Mutating a minibinder against a clostridial DUF3108 protein

The target was a DUF3108 domain-containing protein from Clostridia.

Target sequence: MRQKLLRWPVILTLALVLGLAGYNFYSYYLQEIKVEPGELIIQALDITNQASSYRFHVEASLTSAGNKVILSDLDGMRSSDGSFYLKGQMTGQEVEIYQLDQTTYFRDPTSKRWMVTPGNSPLEQEKYMAEINPLSILKITQVNELQFLGRQRDLPGRPYLLTCRPQVNNEFLNSYWQDFYYQFWVERGSKYICKVSLEAAHREKPEDKLTMTVDFYDFNKDIKIEPPQ

Starting minibinder: MEEIDFSRRIDKNGNEFFRFKAPNPFLSFLLVLLIFFVPDPDDFDEKFYSLSEAFDNPDFFRRNRRKLYRAYKEFKKR

Here is the predicted structure of the unmutated complex.
Amino acid sequence: MRQKLLRWPVILTLALVLGLAGYNFYSYYLQEIKVEPGELIIQALDITNQASSYRFHVEASLTSAGNKVILSDLDGMRSSDGSFYLKGQMTGQEVEIYQLDQTTYFRDPTSKRWMVTPGNSPLEQEKYMAEINPLSILKITQVNELQFLGRQRDLPGRPYLLTCRPQVNNEFLNSYWQDFYYQFWVERGSKYICKVSLEAAHREKPEDKLTMTVDFYDFNKDIKIEPPQ
Amino acid sequence: MEEIDFSRRIDKNGNEFFRFKAPNPFLSFLLVLLIFFVPDPDDFDEKFYSLSEAFDNPDFFRRNRRKLYRAYKEFKKR
Repeated sequence: MRQKLLRWPVILTLALVLGLAGYNFYSYYLQEIKVEPGELIIQALDITNQASSYRFHVEASLTSAGNKVILSDLDGMRSSDGSFYLKGQMTGQEVEIYQLDQTTYFRDPTSKRWMVTPGNSPLEQEKYMAEINPLSILKITQVNELQFLGRQRDLPGRPYLLTCRPQVNNEFLNSYWQDFYYQFWVERGSKYICKVSLEAAHREKPEDKLTMTVDFYDFNKDIKIEPPQ
Repeated sequence: MEEIDFSRRIDKNGNEFFRFKAPNPFLSFLLVLLIFFVPDPDDFDEKFYSLSEAFDNPDFFRRNRRKLYRAYKEFKKR
């Protein structure tokens, strides 16, 4: 009688403990051990590049001889119809740009006047202003030296961190920069790249270093960009 | 070989719109960037001729330099 009574509570307790341990190990295995970095980065790049709309923040700087110069500090958004808006500073100048219905509007922040010009392909504009389409910095190939640094437990959403030294297929970046080093923060559930950071050396002055960081958010949200009136 | 088209319009709310058009939409974008990122008129020719070299079309840039500079001065006028 005593032996049967002790077996039931002990069995139930062991089953619960083993179930919790098994779940914890399975969860750890899926999130840390089973992650295939090459598959993850390809999936993340593919999903992020297919987003129909998003908001972003871009910071870019040049470091030369220990002196840091801010090149860009911009906020922006792209809607599902291909329109965009960005506002902030580039090389010490305030900028505010809308692109709607193949028309581009540039605002002079001092006079509040607008310059209006025909819109064109973002791919051509990216040659001189990558901030117009920040997803363009994700045009990379040959993901060399790929490393998976695991979940970043101290960050909101505990994203995965991956790093690599890729070959870049972005015309603006590749025309002026070399020796790229990228860091990708990937949302664990959605696999969106919520943050990307790159470092590069200038092709003609290798001691000059570019740092560029883009934060992406509100992927596929209903973003409406209205023309200036 | 068309010329630069630059005109001014005011909407019903009093907002000034300066319509700028070059023969190529990409060229239009670059020339507007020139207008925005050259705060000092003394630097205008240096930046302008840098674009001329990039496009390898010196005749277009020579023919339109005066008109572009006038647009620059008019748009930057306070």

However plausible, all structures and binding effects described here were computed predictions, not measurements.

In the first round, swapping in V32G gave a weaker predicted binder. V32, in the binder's first helix, had rested against target F106 and M115, whereas glycine only grazed F106. Binder F36 also lost target F106 and R107, suggesting that valine supported the surrounding packing. The starting design remained the parent sequence.

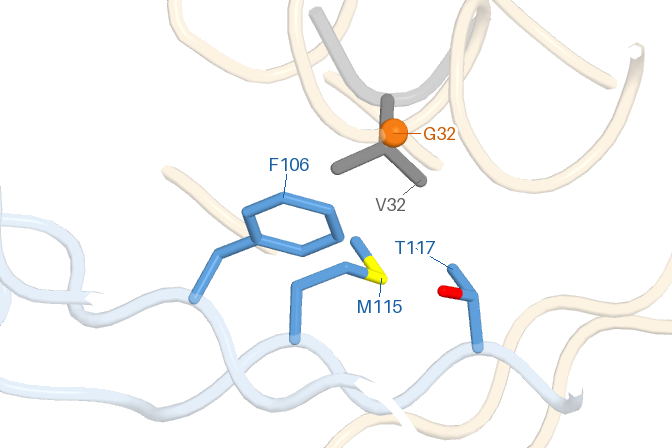
V32G beside target F106, M115 and T117, with the old side chain gray, the new one orange and target residues blue. Here and below, any dashes link polar atoms that lie close in one sampled model; the description keeps to bonds found in a majority of the models.

Round two looked at F20V, and the prediction was essentially unchanged binding. In the loop after the second strand, valine kept the packing with target M115 and the backbone hydrogen bond with V116, but lost a bond to T117. The ring seemed dispensable, though the mutation was not kept.

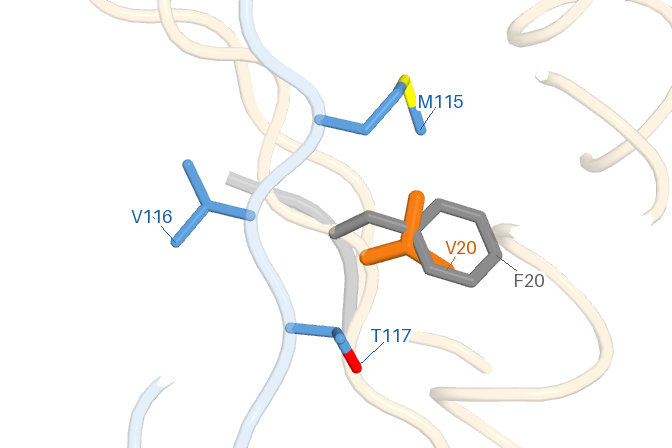
F20V beside target M115, V116 and T117.

Applied to the parent sequence, E16F, L30E and K77R strongly disfavored predicted binding and were discarded. Binder E16 had formed a salt bridge with target R113, K77 had hydrogen-bonded to that arginine, and L30 had no stable target contact. The variant could not be placed reliably, so contacts could not explain the loss.

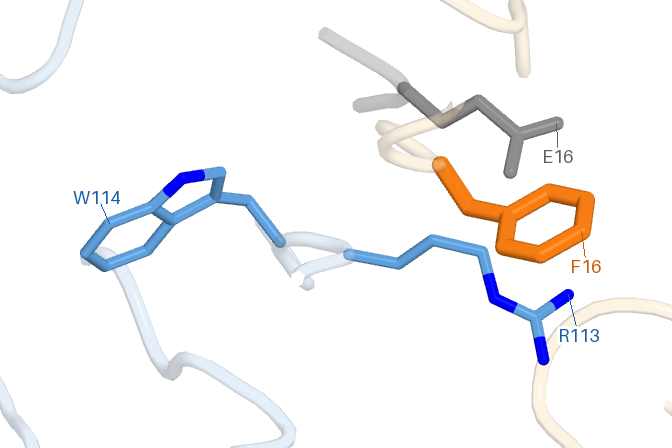
E16F overlaid on the parent's pose, beside target R113 and W114.

With F18I, F26M and F36K, the binder was predicted to bind about as before. I18 kept its backbone bonds but lost target M115, M26 moved from target Y128 to P122 and L123, and K36 traded packing for a hydrogen bond to the backbone of target E94. The pose shifted, and new contacts with target V116 and Q229 may have offset the losses. The parent sequence stayed.

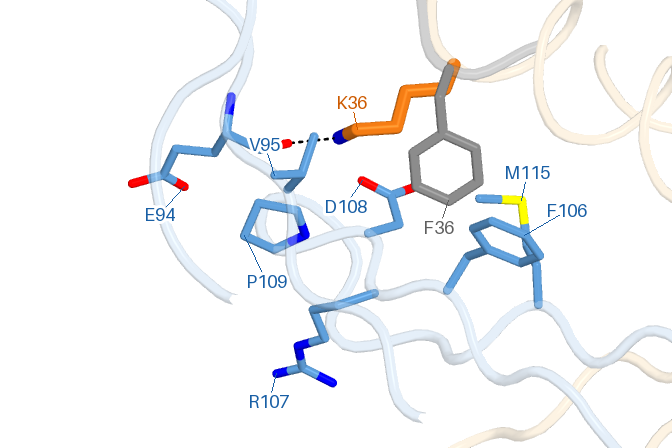
F36K among target E94, F106, R107, D108 and M115.

Swapping in F26Y left modelled binding much like that of the parent sequence. Either ring, projecting from the first helix, lay against target Y128. The added hydroxyl apparently contributed little, and F26 was retained.

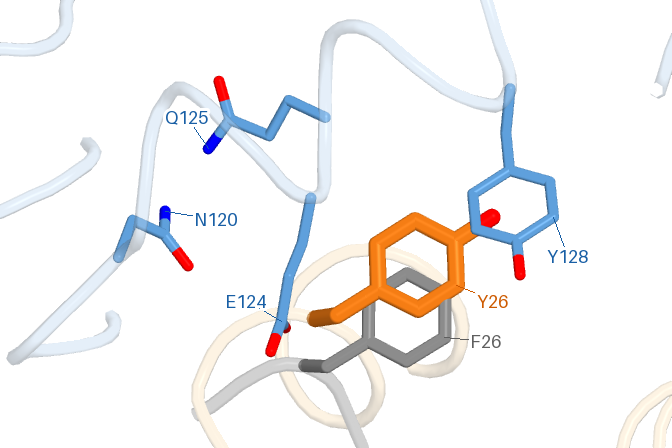
F26Y near target N120, E124, Q125 and Y128.

Round six examined S28A with K77F, and the prediction was greatly enhanced binding. In the first helix, S28 had only brushed target T117 and P118, while alanine settled against T117. F77 gave up lysine's hydrogen bond to target R113 and found no lasting partner. Elsewhere, binder R19 gained target V116, and F36 moved toward target V95 and P109. Alanine's nonpolar methyl and preference for helices may have helped, but neither mutation was tested alone. Both entered the parent sequence.

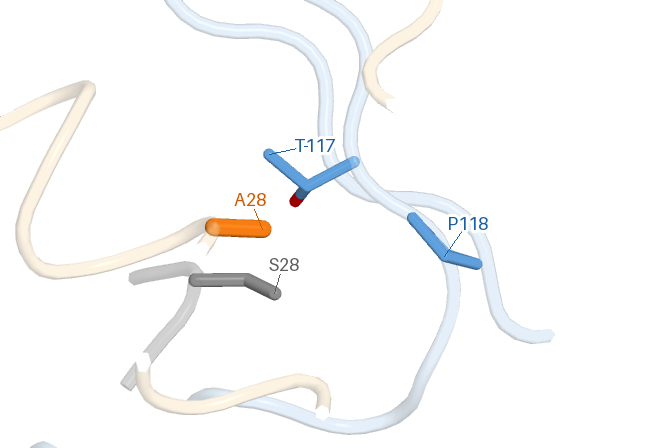
S28A beside target T117 and P118.

Applied to this new parent sequence, N13S and R78D disfavored computed binding. Loop residue 13 lost a faint contact with target Q229, while the terminal D78 gained a backbone hydrogen bond with target R113. Binder A54 lost its bond to target Y176, but these mixed changes offered no clear explanation. Both mutations were dropped.

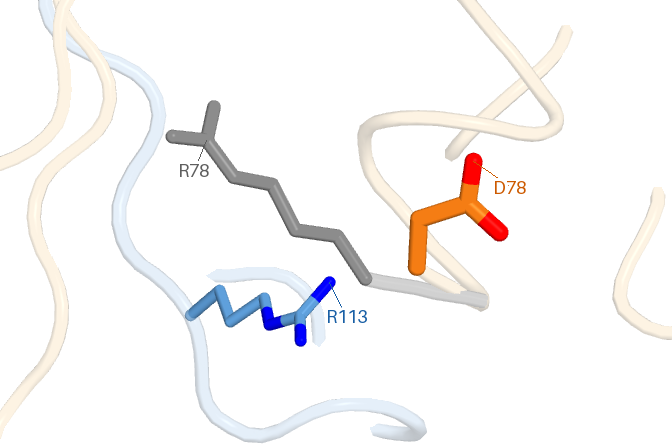
R78D beside target R113, with the earlier binder overlaid on the new pose.

N13D alone made no appreciable difference to predicted binding and was not adopted. Like serine, aspartate lost the glancing contact with target Q229, suggesting that this contact mattered little.

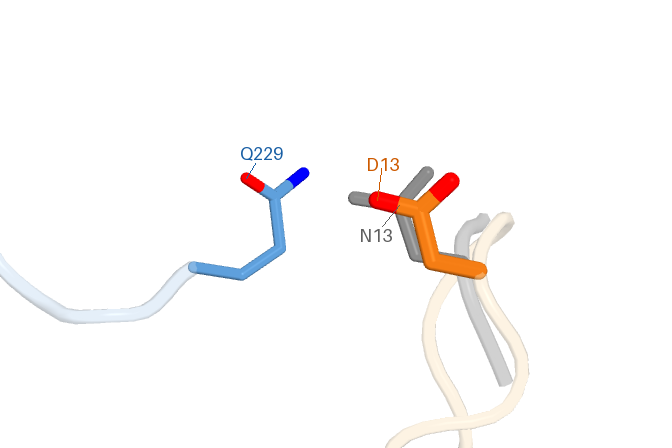
N13D near target Q229.

Swapping in R19L produced a weaker binder in the prediction. On the second strand, leucine kept arginine's contact with target V116 and added P118. However, binder E16 lost its packing with target R113 and backbone bond with W114, and binder F17 lost target Y105. Disturbed strand pairing probably outweighed the added hydrophobic contact, and R19 stayed.

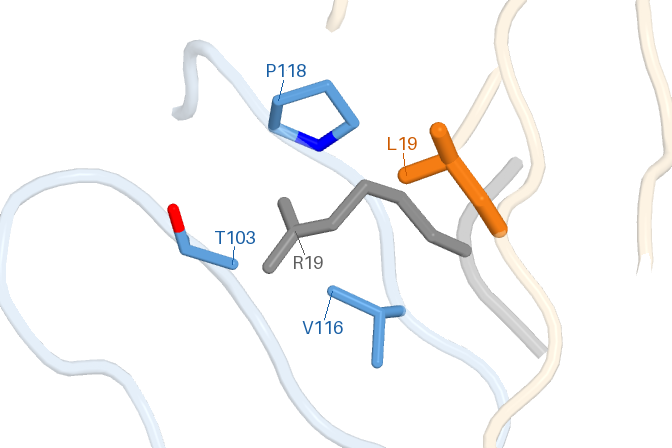
R19L beside target T103, V116 and P118.

Round ten combined N13D, F26D and K76R, and the predicted call was enhanced binding. Neither position 13 nor 26 held a steady target contact before or after. In the third helix, K76 had only skimmed target T110, whereas arginine formed a salt bridge with target D108, and binder P39 now reached T110. The bridge was a plausible contributor, though K76R was never isolated. All three mutations were carried forward.

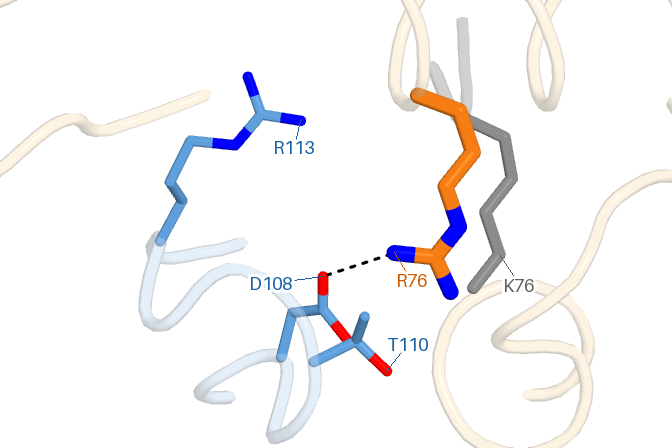
K76R beside target D108, T110 and R113.

Introduced into that parent sequence, F36L and F55D disfavored modelled binding and were set aside. Position 36 exchanged packing against target Q93, V95 and P109 for a backbone hydrogen bond with Q93. In the second helix, position 55 exchanged packing against target Y128 for a hydrogen bond to it and a salt bridge with K127. The polar contacts may not have repaid the lost packing, and binder D56 also came near the similarly charged target E171.

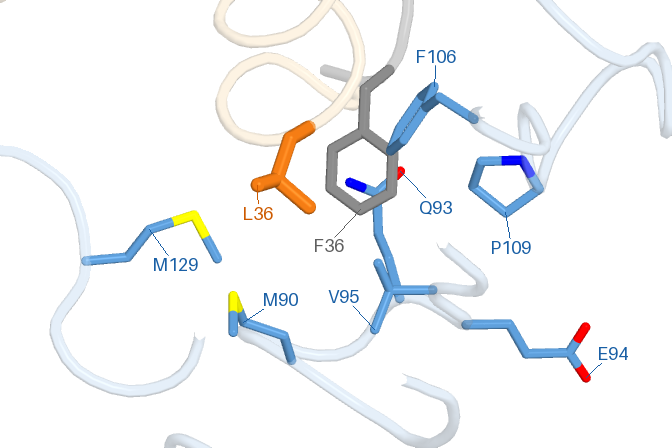
F36L among target M90, Q93, V95, F106 and P109.

Together, R19Y, V32G and I35V made predicted binding far worse, and none was kept. Y19 still met target V116, but G32 lost target F106 and only grazed M115, while V35 kept target M115 and lost D108. The pose also shifted. Thinning this helix face was a likely cause, consistent with the first round, although the individual effects could not be separated.

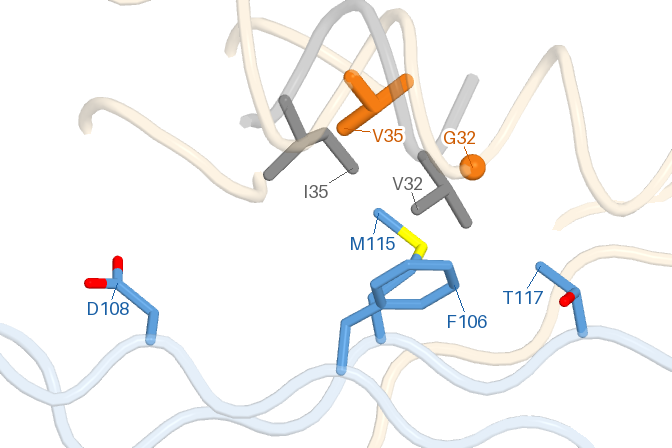
I35V and V32G facing target F106, D108, M115 and T117.

With F18S swapped in, the binder ended up weaker in the prediction. Serine preserved the strand's backbone bonds to target W114 and V116 but lost the packing against R113. Isoleucine had kept that packing in the neutral fourth round, so hydrophobic bulk seemed to matter more than aromaticity. F18 remained.

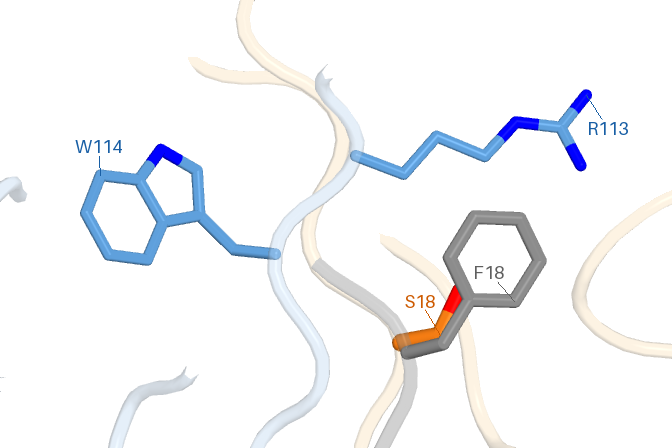
F18S beside target R113 and W114.

Round fourteen tested F36I, which was predicted to enhance binding. Phenylalanine had lain against target Q93, V95 and P109, whereas isoleucine sat against P109 and M115. Binder F20 meanwhile left target M115 for V116 and T117, gaining a backbone hydrogen bond with the latter. The compact, beta-branched side chain may have let helix and loop fit the target better together. F36I joined the parent sequence.

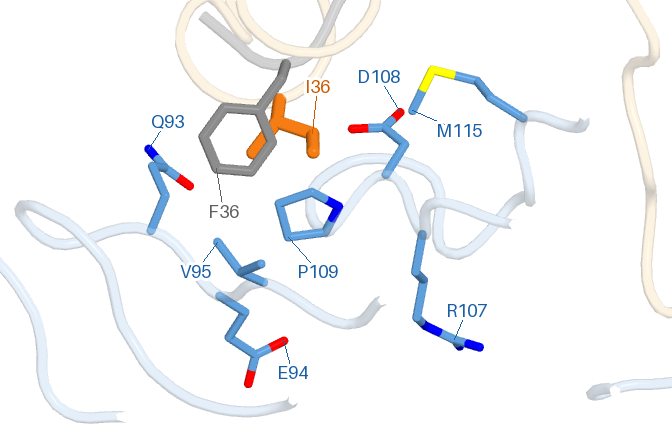
F36I among target Q93, V95, P109 and M115.

Applied to the updated parent sequence, F75E strongly disfavored predicted binding and was rejected. From the third helix, F75 had covered target D108, R113 and M115 and made a backbone hydrogen bond with R113. Glutamate offered only a salt bridge to R113, apparently a poor substitute for the ring's broad surface.

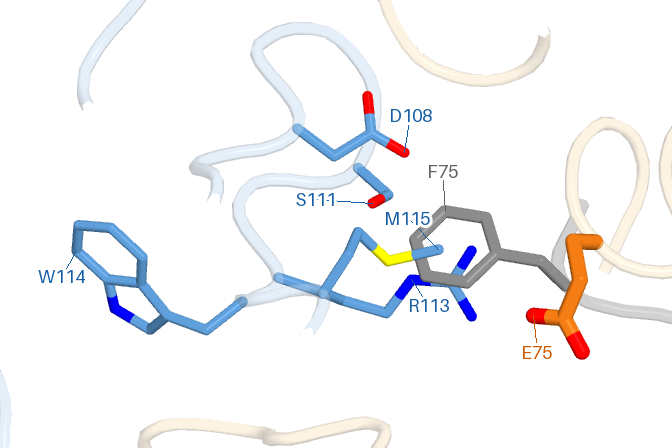
F75E beside target D108, R113 and M115.

The combination of P39K, F55E and F75L was predicted to make the binder bind far worse. Loop residue 39 traded packing against target T110 for a hydrogen bond to Q93. E55 stayed against target Y128, hydrogen-bonded to it and formed a salt bridge with K127, but lost the bond to Y176. L75 kept only a slight touch on target R113. Losing the ring at 75 may again have been costly, though the other mutations could have contributed. None was retained.

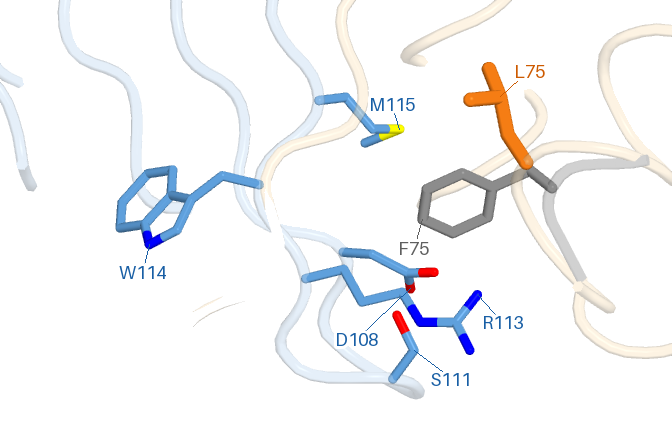
F75L beside target D108, R113 and M115.

The best design overall came from round fourteen and carried N13D, F26D, S28A, F36I, K76R and K77F. It was predicted to bind far better than the starting design.

Final sequence: MEEIDFSRRIDKDGNEFFRFKAPNPDLAFLLVLLIIFVPDPDDFDEKFYSLSEAFDNPDFFRRNRRKLYRAYKEFRFR

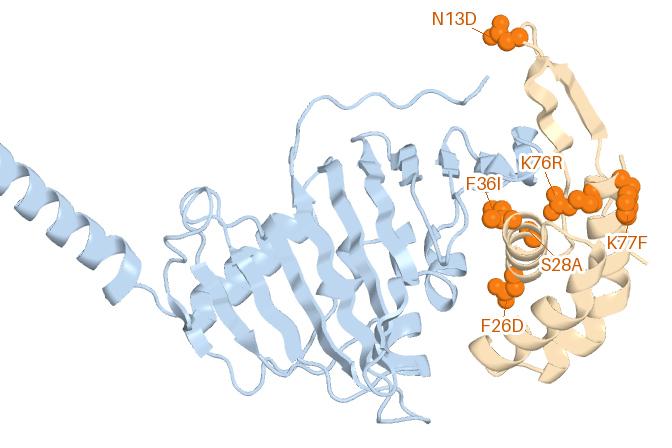
The final complex, with the target pale blue, the binder pale orange and side chains that differ from the start as orange spheres.

The predictions favored a binder whose residues 16 to 20 paired through their backbone with target W114 and V116, with F17 lying across target Y105, W114 and P228, a bulky hydrophobe at 18, and arginine rather than leucine at 19. On the first helix, they favored a nonpolar face of F29, V32, I35 and I36 over target F106, P109 and M115. On the third, they favored phenylalanine at 75, against target D108, R113 and M115. A28 and the salt-bridging R76 appeared in improved designs, though only alongside other mutations, while binder positions 20 and 26 tolerated some variety. The changes to avoid were glycine at 32, serine at 18 and loss of the ring at 75. Acids at 55, tried only in combination, also looked unfavorable: no variant that replaced the phenylalanine at 55 or 75 with a salt-bridging residue matched its parent's predicted binding.